Interviewer: The target is a nucleotidyltransferase domain-containing protein from Acinetobacter.

Its sequence is: MLEFNNLYKEFKILKIDCHIYLFGSYLYNKNWADLDVLIIYKDYEDISMIKKVFSQNLLNTPLDLNFMTEEEEIFYNFINQTNAQQIFPKDIY

The starting minibinder is: SAREELAELVDELQEAVDELQEAKENDPEAVDEAVEEIEEALEEIVDFMEENGMNATHVKKAADKFAEDVSDGAPLDHLARFARFEIKILRAQQ

Backbone model:
Amino acid sequence: MLEFNNLYKEFKILKIDCHIYLFGSYLYNKNWADLDVLIIYKDYEDISMIKKVFSQNLLNTPLDLNFMTEEEEIFYNFINQTNAQQIFPKDIY
Amino acid sequence: SAREELAELVDELQEAVDELQEAKENDPEAVDEAVEEIEEALEEIVDFMEENGMNATHVKKAADKFAEDVSDGAPLDHLARFARFEIKILRAQQ
């Protein structure tokens, strides 16, 4: 099971405003091949840094990073259609 | 199984999207055919899902939107990106 704590810390330090979800085989199959990630970004300029944070913190993991704006996600209904699970930010009540 | 057949149809859609990218870069005369192949692959998926009692509502909406965007002259990068997201949705539903 992958751990994302360092990735969360870097996003907070860098003040990157994004929402990150996992979808695909990682959620359902112990023998997953790629980590499928949806990133909903607010600022286009953050994309290169988000890619860098992922690659530096998940060195041996094949990554499939998918970037959408909020408007694009609403159009595709991607989160619901893929049953994606949020990993950042986490709502704590 | 129907799930395996759907996965093969989604693979065919992926191949059609790859052909559009190849045509855009290396053979502009093949672009219209590649776009038509994507439209046909989406419709095959819709038809297959409907015939097998699967919920085709989303992919049918996606097929209609793709055709509308083609008719409106959307950029090729937009069309390819749209189709790639639909492929990811279909595969995640497997």
């Amino acid at each position: 099971m992958l751990e994302f704590n360092n990735l969360y810390k870097e996003f907070k330090i860098l003040k990157i405003d994004c929402h990150i979800y996992l979808f695909g085989s990682y959620l359902y199959n112990k023998n997953w091949a790629d980590l499928d990630v949806l990133i909903i970004y607010k600022d286009y300029e953050d994309i290169s840094m988000i890619k860098k944070v992922f690659s530096q913190n998940l060195l041996n993991t094949p990554l499939d990073l998918n970037f959408m704006t909020e408007e694009e996600e609403i159009f595709y209904n991607f989160i619901n259609q893929t049953n994606a699970q949020q990993i950042f930010p986490k709502d704590i009540y | 199984s129907a799930r395996e057949e759907l996965a093969e149809l989604v693979d065919e859609l992926q191949e059609a999207v790859d052909e559009l990218q190849e045509a855009k870069e290396n053979d502009p005369e093949a672009v219209d055919e590649a776009v038509e192949e994507i439209e046909e692959a989406l419709e095959e998926i819709v038809d297959f899902m409907e015939e097998n009692g699967m919920n085709a509502t989303h992919v049918k909406k996606a097929a209609d939107k793709f055709a509308e965007d083609v008719s409106d002259g959307a950029p090729l990068d937009h069309l390819a990106r749209f189709a790639r997201f639909e492929i990811k949705i279909l595969r995640a539903q497997q």

All structures and outcomes here are computed predictions, and none is an experimental measurement.

The first swap is A92L, in binder helix 4, where Ala92 rests against the target's Thr82. What happens?

Designer: It is predicted to be harmful, so alanine stays. The leucine cannot be placed with confidence, which leaves no contacts to explain the loss.

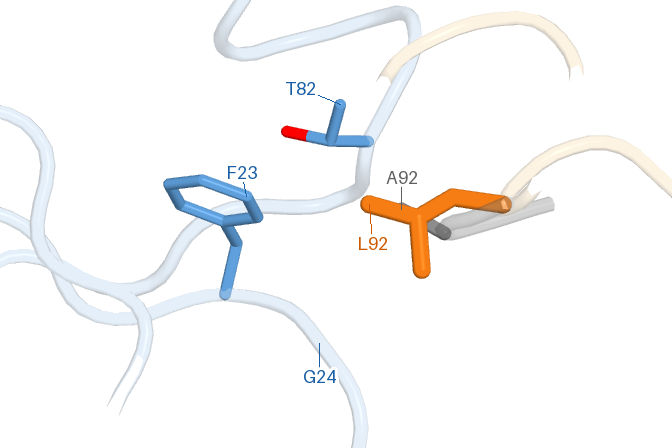
The A92L swap, with the old side chain in gray, the new one in orange, and target residues Phe23, Gly24 and Thr82 in blue. The close-ups each come from a single predicted structure, whose polar contacts are dashed; the text goes by what most predictions agree on, which may be fewer bonds.

Interviewer: In binder helix 3, His58 hydrogen-bonds to the backbone of target Tyr76 and touches Gln81. What about H58Y?

Designer: That is expected to help, and it becomes the best design so far. Tyr58 still touches target Gln81, but trades the backbone bond for a hydrogen bond and packing with Asn77. Binder Ile89 also picks up target Tyr76. The longer aromatic side chain probably reaches the Asn77 loop more comfortably.

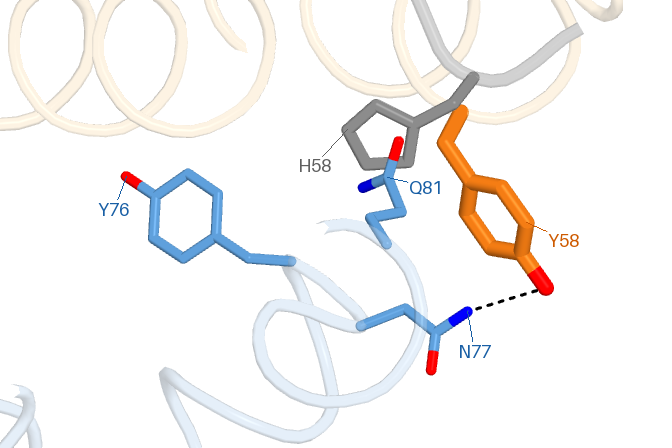
H58Y beside target residues Tyr76, Asn77 and Gln81.

Interviewer: With Tyr58 in place, what does F82Y do? The binder's Phe82, in helix 4, lies against target Phe75 and Tyr76.

Designer: It brings a large predicted gain, so the best design so far now carries H58Y and F82Y. Tyr82 keeps target Tyr76, leaves Phe75, and both touches and hydrogen-bonds to Glu72. Binder Ala62 gains target Tyr76 and binder Phe85 gains Glu72, though binder Lys88 loses its packing with Asn66. The added hydroxyl likely gives the target's carboxylate a partner while the ring preserves aromatic contact.

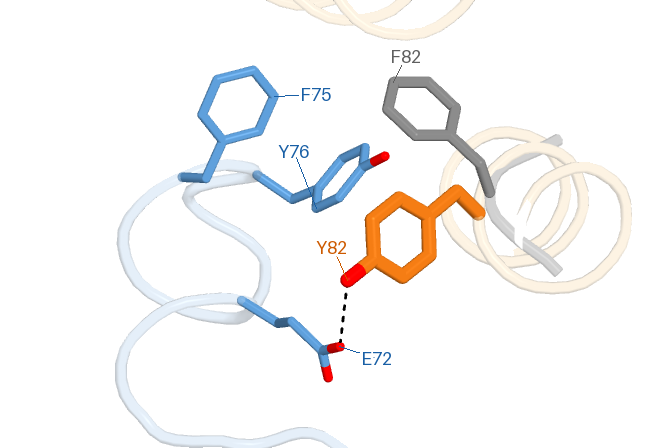
F82Y with the target's Glu72, Phe75 and Tyr76.

Interviewer: On that design, how does A92M fare, replacing the alanine that meets target Thr82?

Designer: It is predicted to be deleterious. Met92 keeps Thr82 and reaches the target's Phe23 and Gly24, but hydrogen bonds disappear between binder Lys88 and target Asn66, and between binder Gln93 and the target's Gln81 backbone. The extra packing apparently fails to repay those losses, and the swap is dropped.

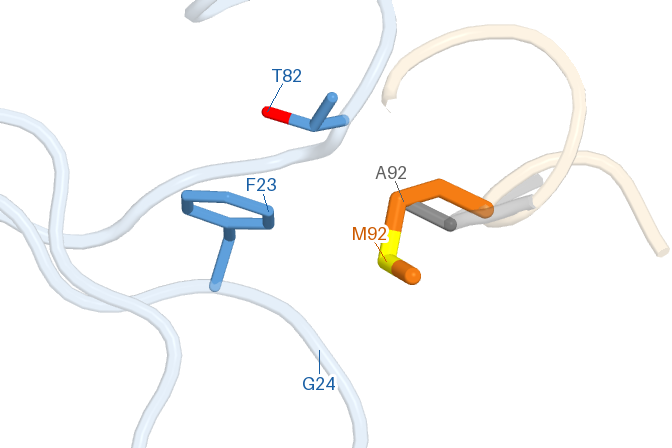
A92M near target residues Phe23, Gly24 and Thr82.

Interviewer: And A92F, which puts a ring at the same spot beside target Thr82?

Designer: That is predicted to be neutral, so Ala92 remains. Phe92 leaves Thr82 for target Phe23 and Gly24, and binder Gln94 gains contact with target Tyr28, Thr82 and the Gln81 backbone. Meanwhile, binder Ile89 loses Thr82 and binder Gln93 loses its hydrogen bonds to Gln81. The end of the helix seems to exchange one set of contacts for another of similar worth.

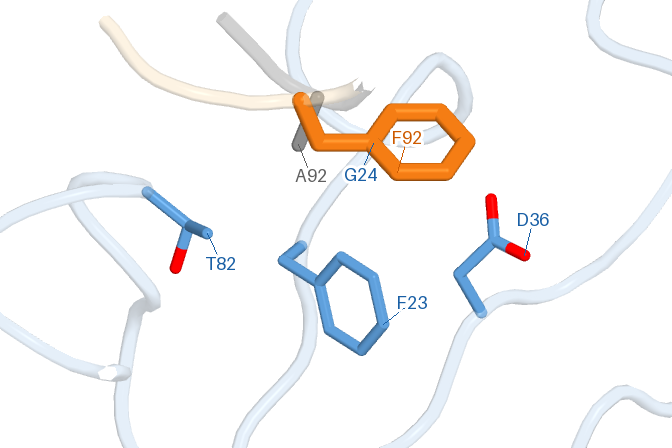
A92F with target residues Phe23, Gly24, Asp36 and Thr82.

Interviewer: Glu86, in binder helix 4, only grazes target Tyr76. What comes of E86F?

Designer: A large predicted loss, so glutamate stays. Phe86 finds no lasting partner on the target. Binder Tyr58 moves from target Asn77 to the Tyr76 backbone, and binder Lys61 loses its hydrogen bond to the Phe75 backbone. Binder Tyr82 and Phe85 gain target Phe75 and Asn66, respectively. The damage may be indirect, coming through rearranged neighbors.

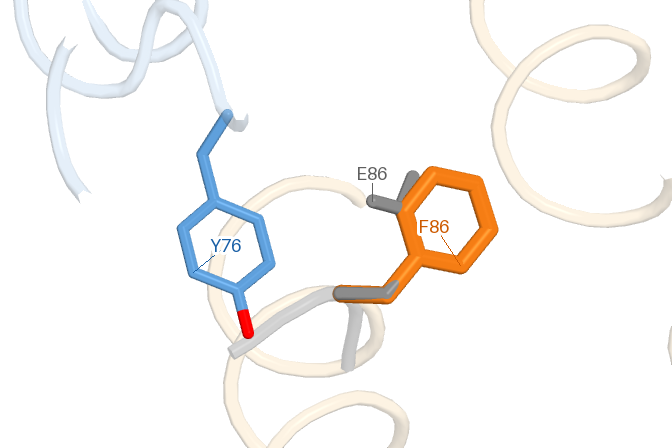
E86F next to the target's Tyr76.

Interviewer: E86K reverses the charge of that same glutamate at the edge of target Tyr76. How does it compare with the best design so far?

Designer: It is expected to hurt badly and is set aside. Lys86 has no stable target contact either. Binder Lys61 lets go of target Phe75 and binder Ala62 loses Tyr76, although binder Tyr82 and Lys88 gain packing with Phe75 and Asn66, respectively. Both replacements disturb Lys61, so Glu86 may help hold helix 3 in position, but its own target contacts do not explain the result.

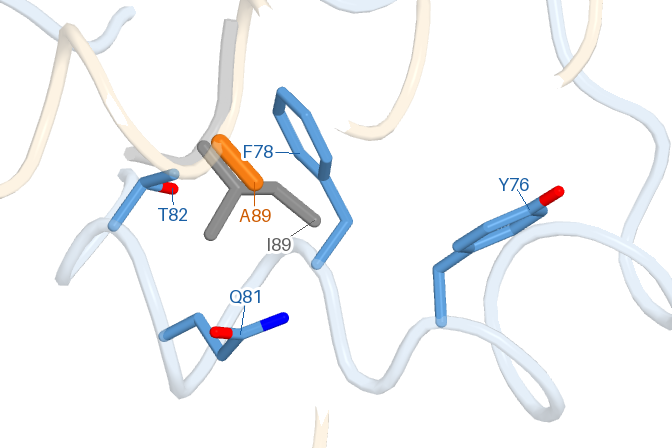
E86K alongside target Tyr76.

Interviewer: Binder Ile89, in helix 4, sits against the target's Phe78, Gln81 and Thr82. What does I89A do?

Designer: It is predicted to be very harmful, and isoleucine is retained. Of those partners, Ala89 reaches only Phe78. Binder Ala62 also loses target Tyr76, and binder Gln93 loses its bond to the Gln81 backbone. A methyl group probably leaves this patch underfilled.

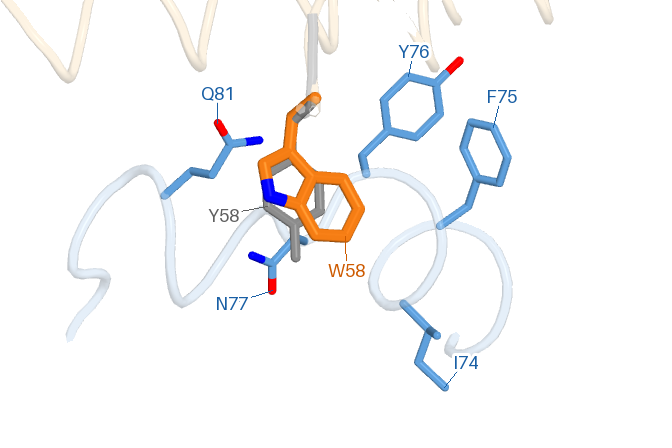
I89A among target residues Tyr76, Phe78, Gln81 and Thr82.

Interviewer: What about Y58W? The binder's tyrosine hydrogen-bonds to target Asn77 and leans on both Asn77 and Gln81.

Designer: The swap is predicted to be harmless but no improvement, so Tyr58 stays. Trp58 touches target Tyr76, Asn77 and Gln81 without the hydrogen bond, and binder Lys61 loses its bond to the Phe75 backbone. The broader ring may make up in packing what is lost in polar contacts.

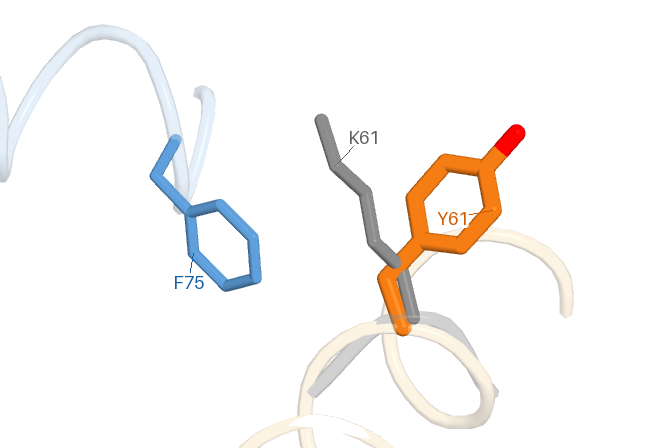
Y58W with target residues Ile74, Phe75, Tyr76, Asn77 and Gln81.

Interviewer: Lys61, in binder helix 3, lies along target Phe75 and hydrogen-bonds to its backbone. How does K61Y turn out?

Designer: It is a predicted loss and is not kept. Tyr61 hardly reaches Phe75. Lysine's flexible chain can lie against a ring while its amine finds a backbone carbonyl, an arrangement that the stiffer tyrosine probably cannot copy.

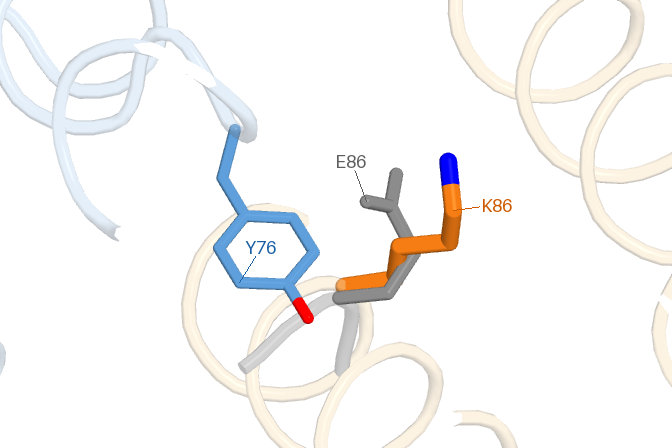
K61Y beside the target's Phe75.

Interviewer: Its binder neighbor Ala62 touches target Tyr76. What happens with A62M?

Designer: That is predicted to be strongly deleterious, so alanine remains. Met62 contacts both Phe75 and Tyr76 on the target, while binder Phe85 loses Glu72. The helix may sit so close here that a longer side chain shifts the surrounding fit, even as it adds a contact of its own.

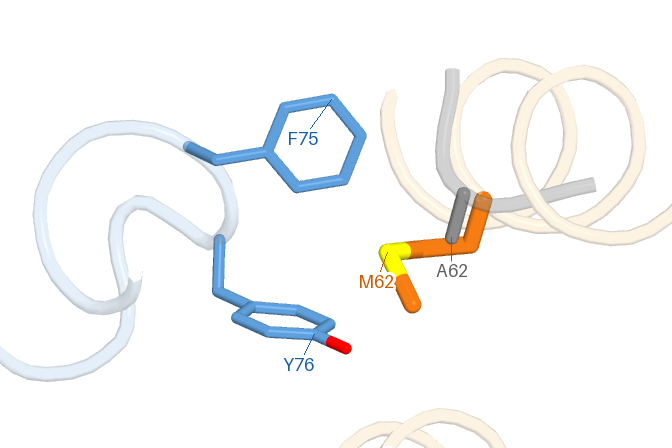
A62M with target residues Phe75 and Tyr76.

Interviewer: And I89M, at the binder isoleucine that meets target Phe78, Gln81 and Thr82?

Designer: The predicted loss is large, and the swap is discarded. Met89 keeps those partners and adds target Tyr76, but binder Ala62 loses Tyr76 and binder Phe85 loses Glu72. The local contacts do not explain so large a drop. Perhaps isoleucine's compact, branched shape seats the helix better than a flexible chain does.

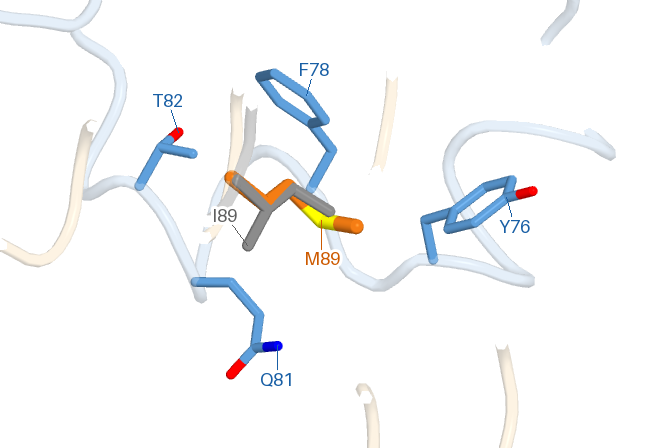
I89M amid the target's Tyr76, Phe78, Gln81 and Thr82.

Interviewer: Phe85, in binder helix 4, nestles against target Met68, Glu72 and Tyr76. What is the effect of F85L?

Designer: It is expected to hurt a great deal, so the ring stays. Leu85 holds on to Met68 alone, and binder Lys88 shifts its packing from target Phe78 to Asn66. Leucine is hydrophobic, but it likely lacks the reach and flat face needed to span this site.

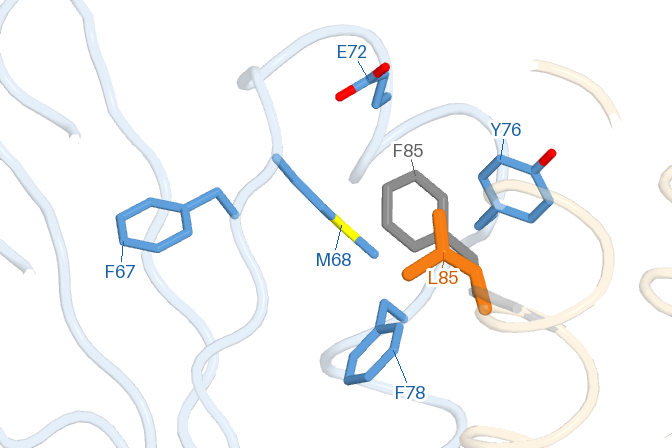
F85L with target residues Phe67, Met68, Glu72, Tyr76 and Phe78.

Interviewer: F85K replaces that same ring against target Met68, Glu72 and Tyr76. How does it do?

Designer: It is predicted to be highly harmful and is also dropped. Lys85 touches Met68 and Tyr76 and forms a salt bridge with Glu72. However, binder Tyr82 loses its hydrogen bond to Glu72, binder Lys61 its bond to the Phe75 backbone, and binder Ala62 its contact with Tyr76. Added packing by binder Tyr82 and Lys88 does not compensate. As with leucine, the missing ring is a likely cause, and lysine may also compete with Tyr82 for the carboxylate.

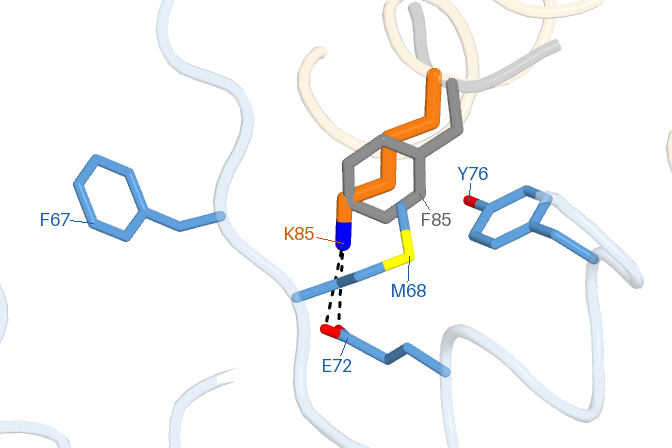
F85K near the target's Phe67, Met68, Glu72 and Tyr76.

Interviewer: What does I89R do, where the binder's isoleucine contacts target Phe78, Gln81 and Thr82?

Designer: It gives a large predicted loss, leaving Ile89 in place. Arg89 touches Phe78 and Gln81 and hydrogen-bonds to the latter, but loses Thr82. Binder Ala62, Phe85 and Gln93 lose their links to target Tyr76, Glu72 and the Gln81 backbone, respectively. With alanine, methionine and arginine all faring poorly, this site appears to select for isoleucine's size and shape.

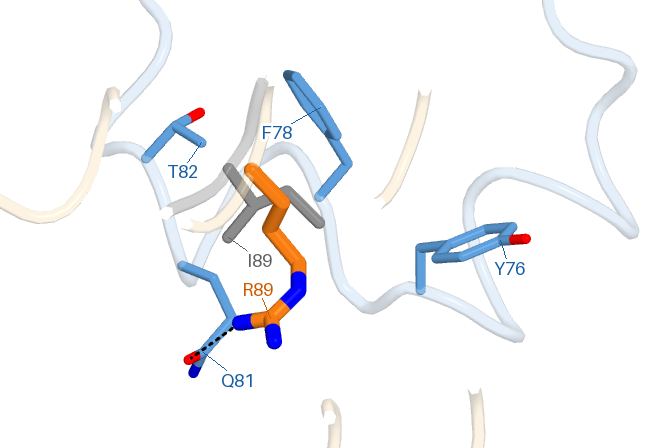
I89R beside target residues Tyr76, Phe78, Gln81 and Thr82.

Interviewer: The binder's Arg81, in helix 4, forms a salt bridge with target Glu72 and a hydrogen bond to the Phe67 backbone. What about R81H?

Designer: That is predicted to be deleterious, so arginine stays. His81 merely brushes target Phe67, and binder Phe85 loses Glu72. Histidine is shorter and mostly uncharged, so it probably cannot bridge the target's strand and helix as arginine does.

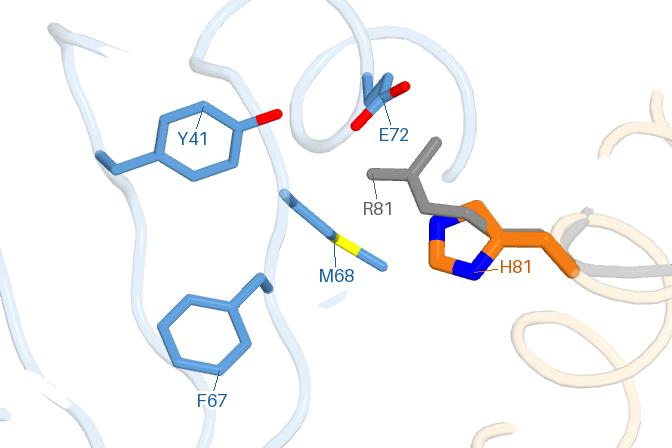
R81H with target residues Tyr41, Phe67, Met68 and Glu72.

Interviewer: Which design is best overall?

Designer: The one carrying H58Y and F82Y. It is a large predicted gain over the start, and its interface is modelled with confidence.

Its sequence is: SAREELAELVDELQEAVDELQEAKENDPEAVDEAVEEIEEALEEIVDFMEENGMNATYVKKAADKFAEDVSDGAPLDHLARYARFEIKILRAQQ

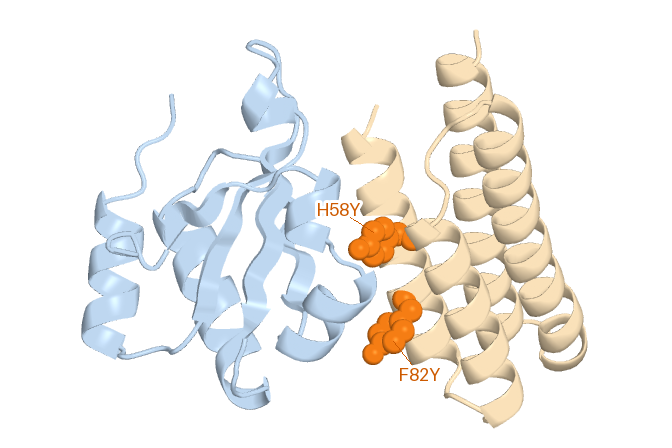
The whole final complex, with the target in pale blue, the binder in pale orange, and the side chains changed by H58Y and F82Y as orange spheres.

Interviewer: What does this target want from a binder?

Designer: On binder helix 4, the predictions favor Arg81 and Tyr82 as polar partners for target Glu72, an aromatic Phe85 across Met68, Glu72 and Tyr76, and a branched Ile89 against Phe78, Gln81 and Thr82. Binder Lys88 pairs with target Asp64 and Asn66, binder Gln93 with Gln81, and binder Lys65 in helix 3 with Phe75, though no swap tests these positions.

Elsewhere on helix 3, they favor tyrosine or tryptophan at binder position 58 by the target's Asn77 loop, a flexible Lys61 along Phe75, and a small Ala62 against Tyr76.

They argue against adding bulk at binder position 62, shortening Arg81, removing the ring at 85, reshaping Ile89, or replacing Glu86, however little it touches the target. At binder position 92, alanine is enough: phenylalanine brings no predicted gain, and leucine and methionine are expected to hurt.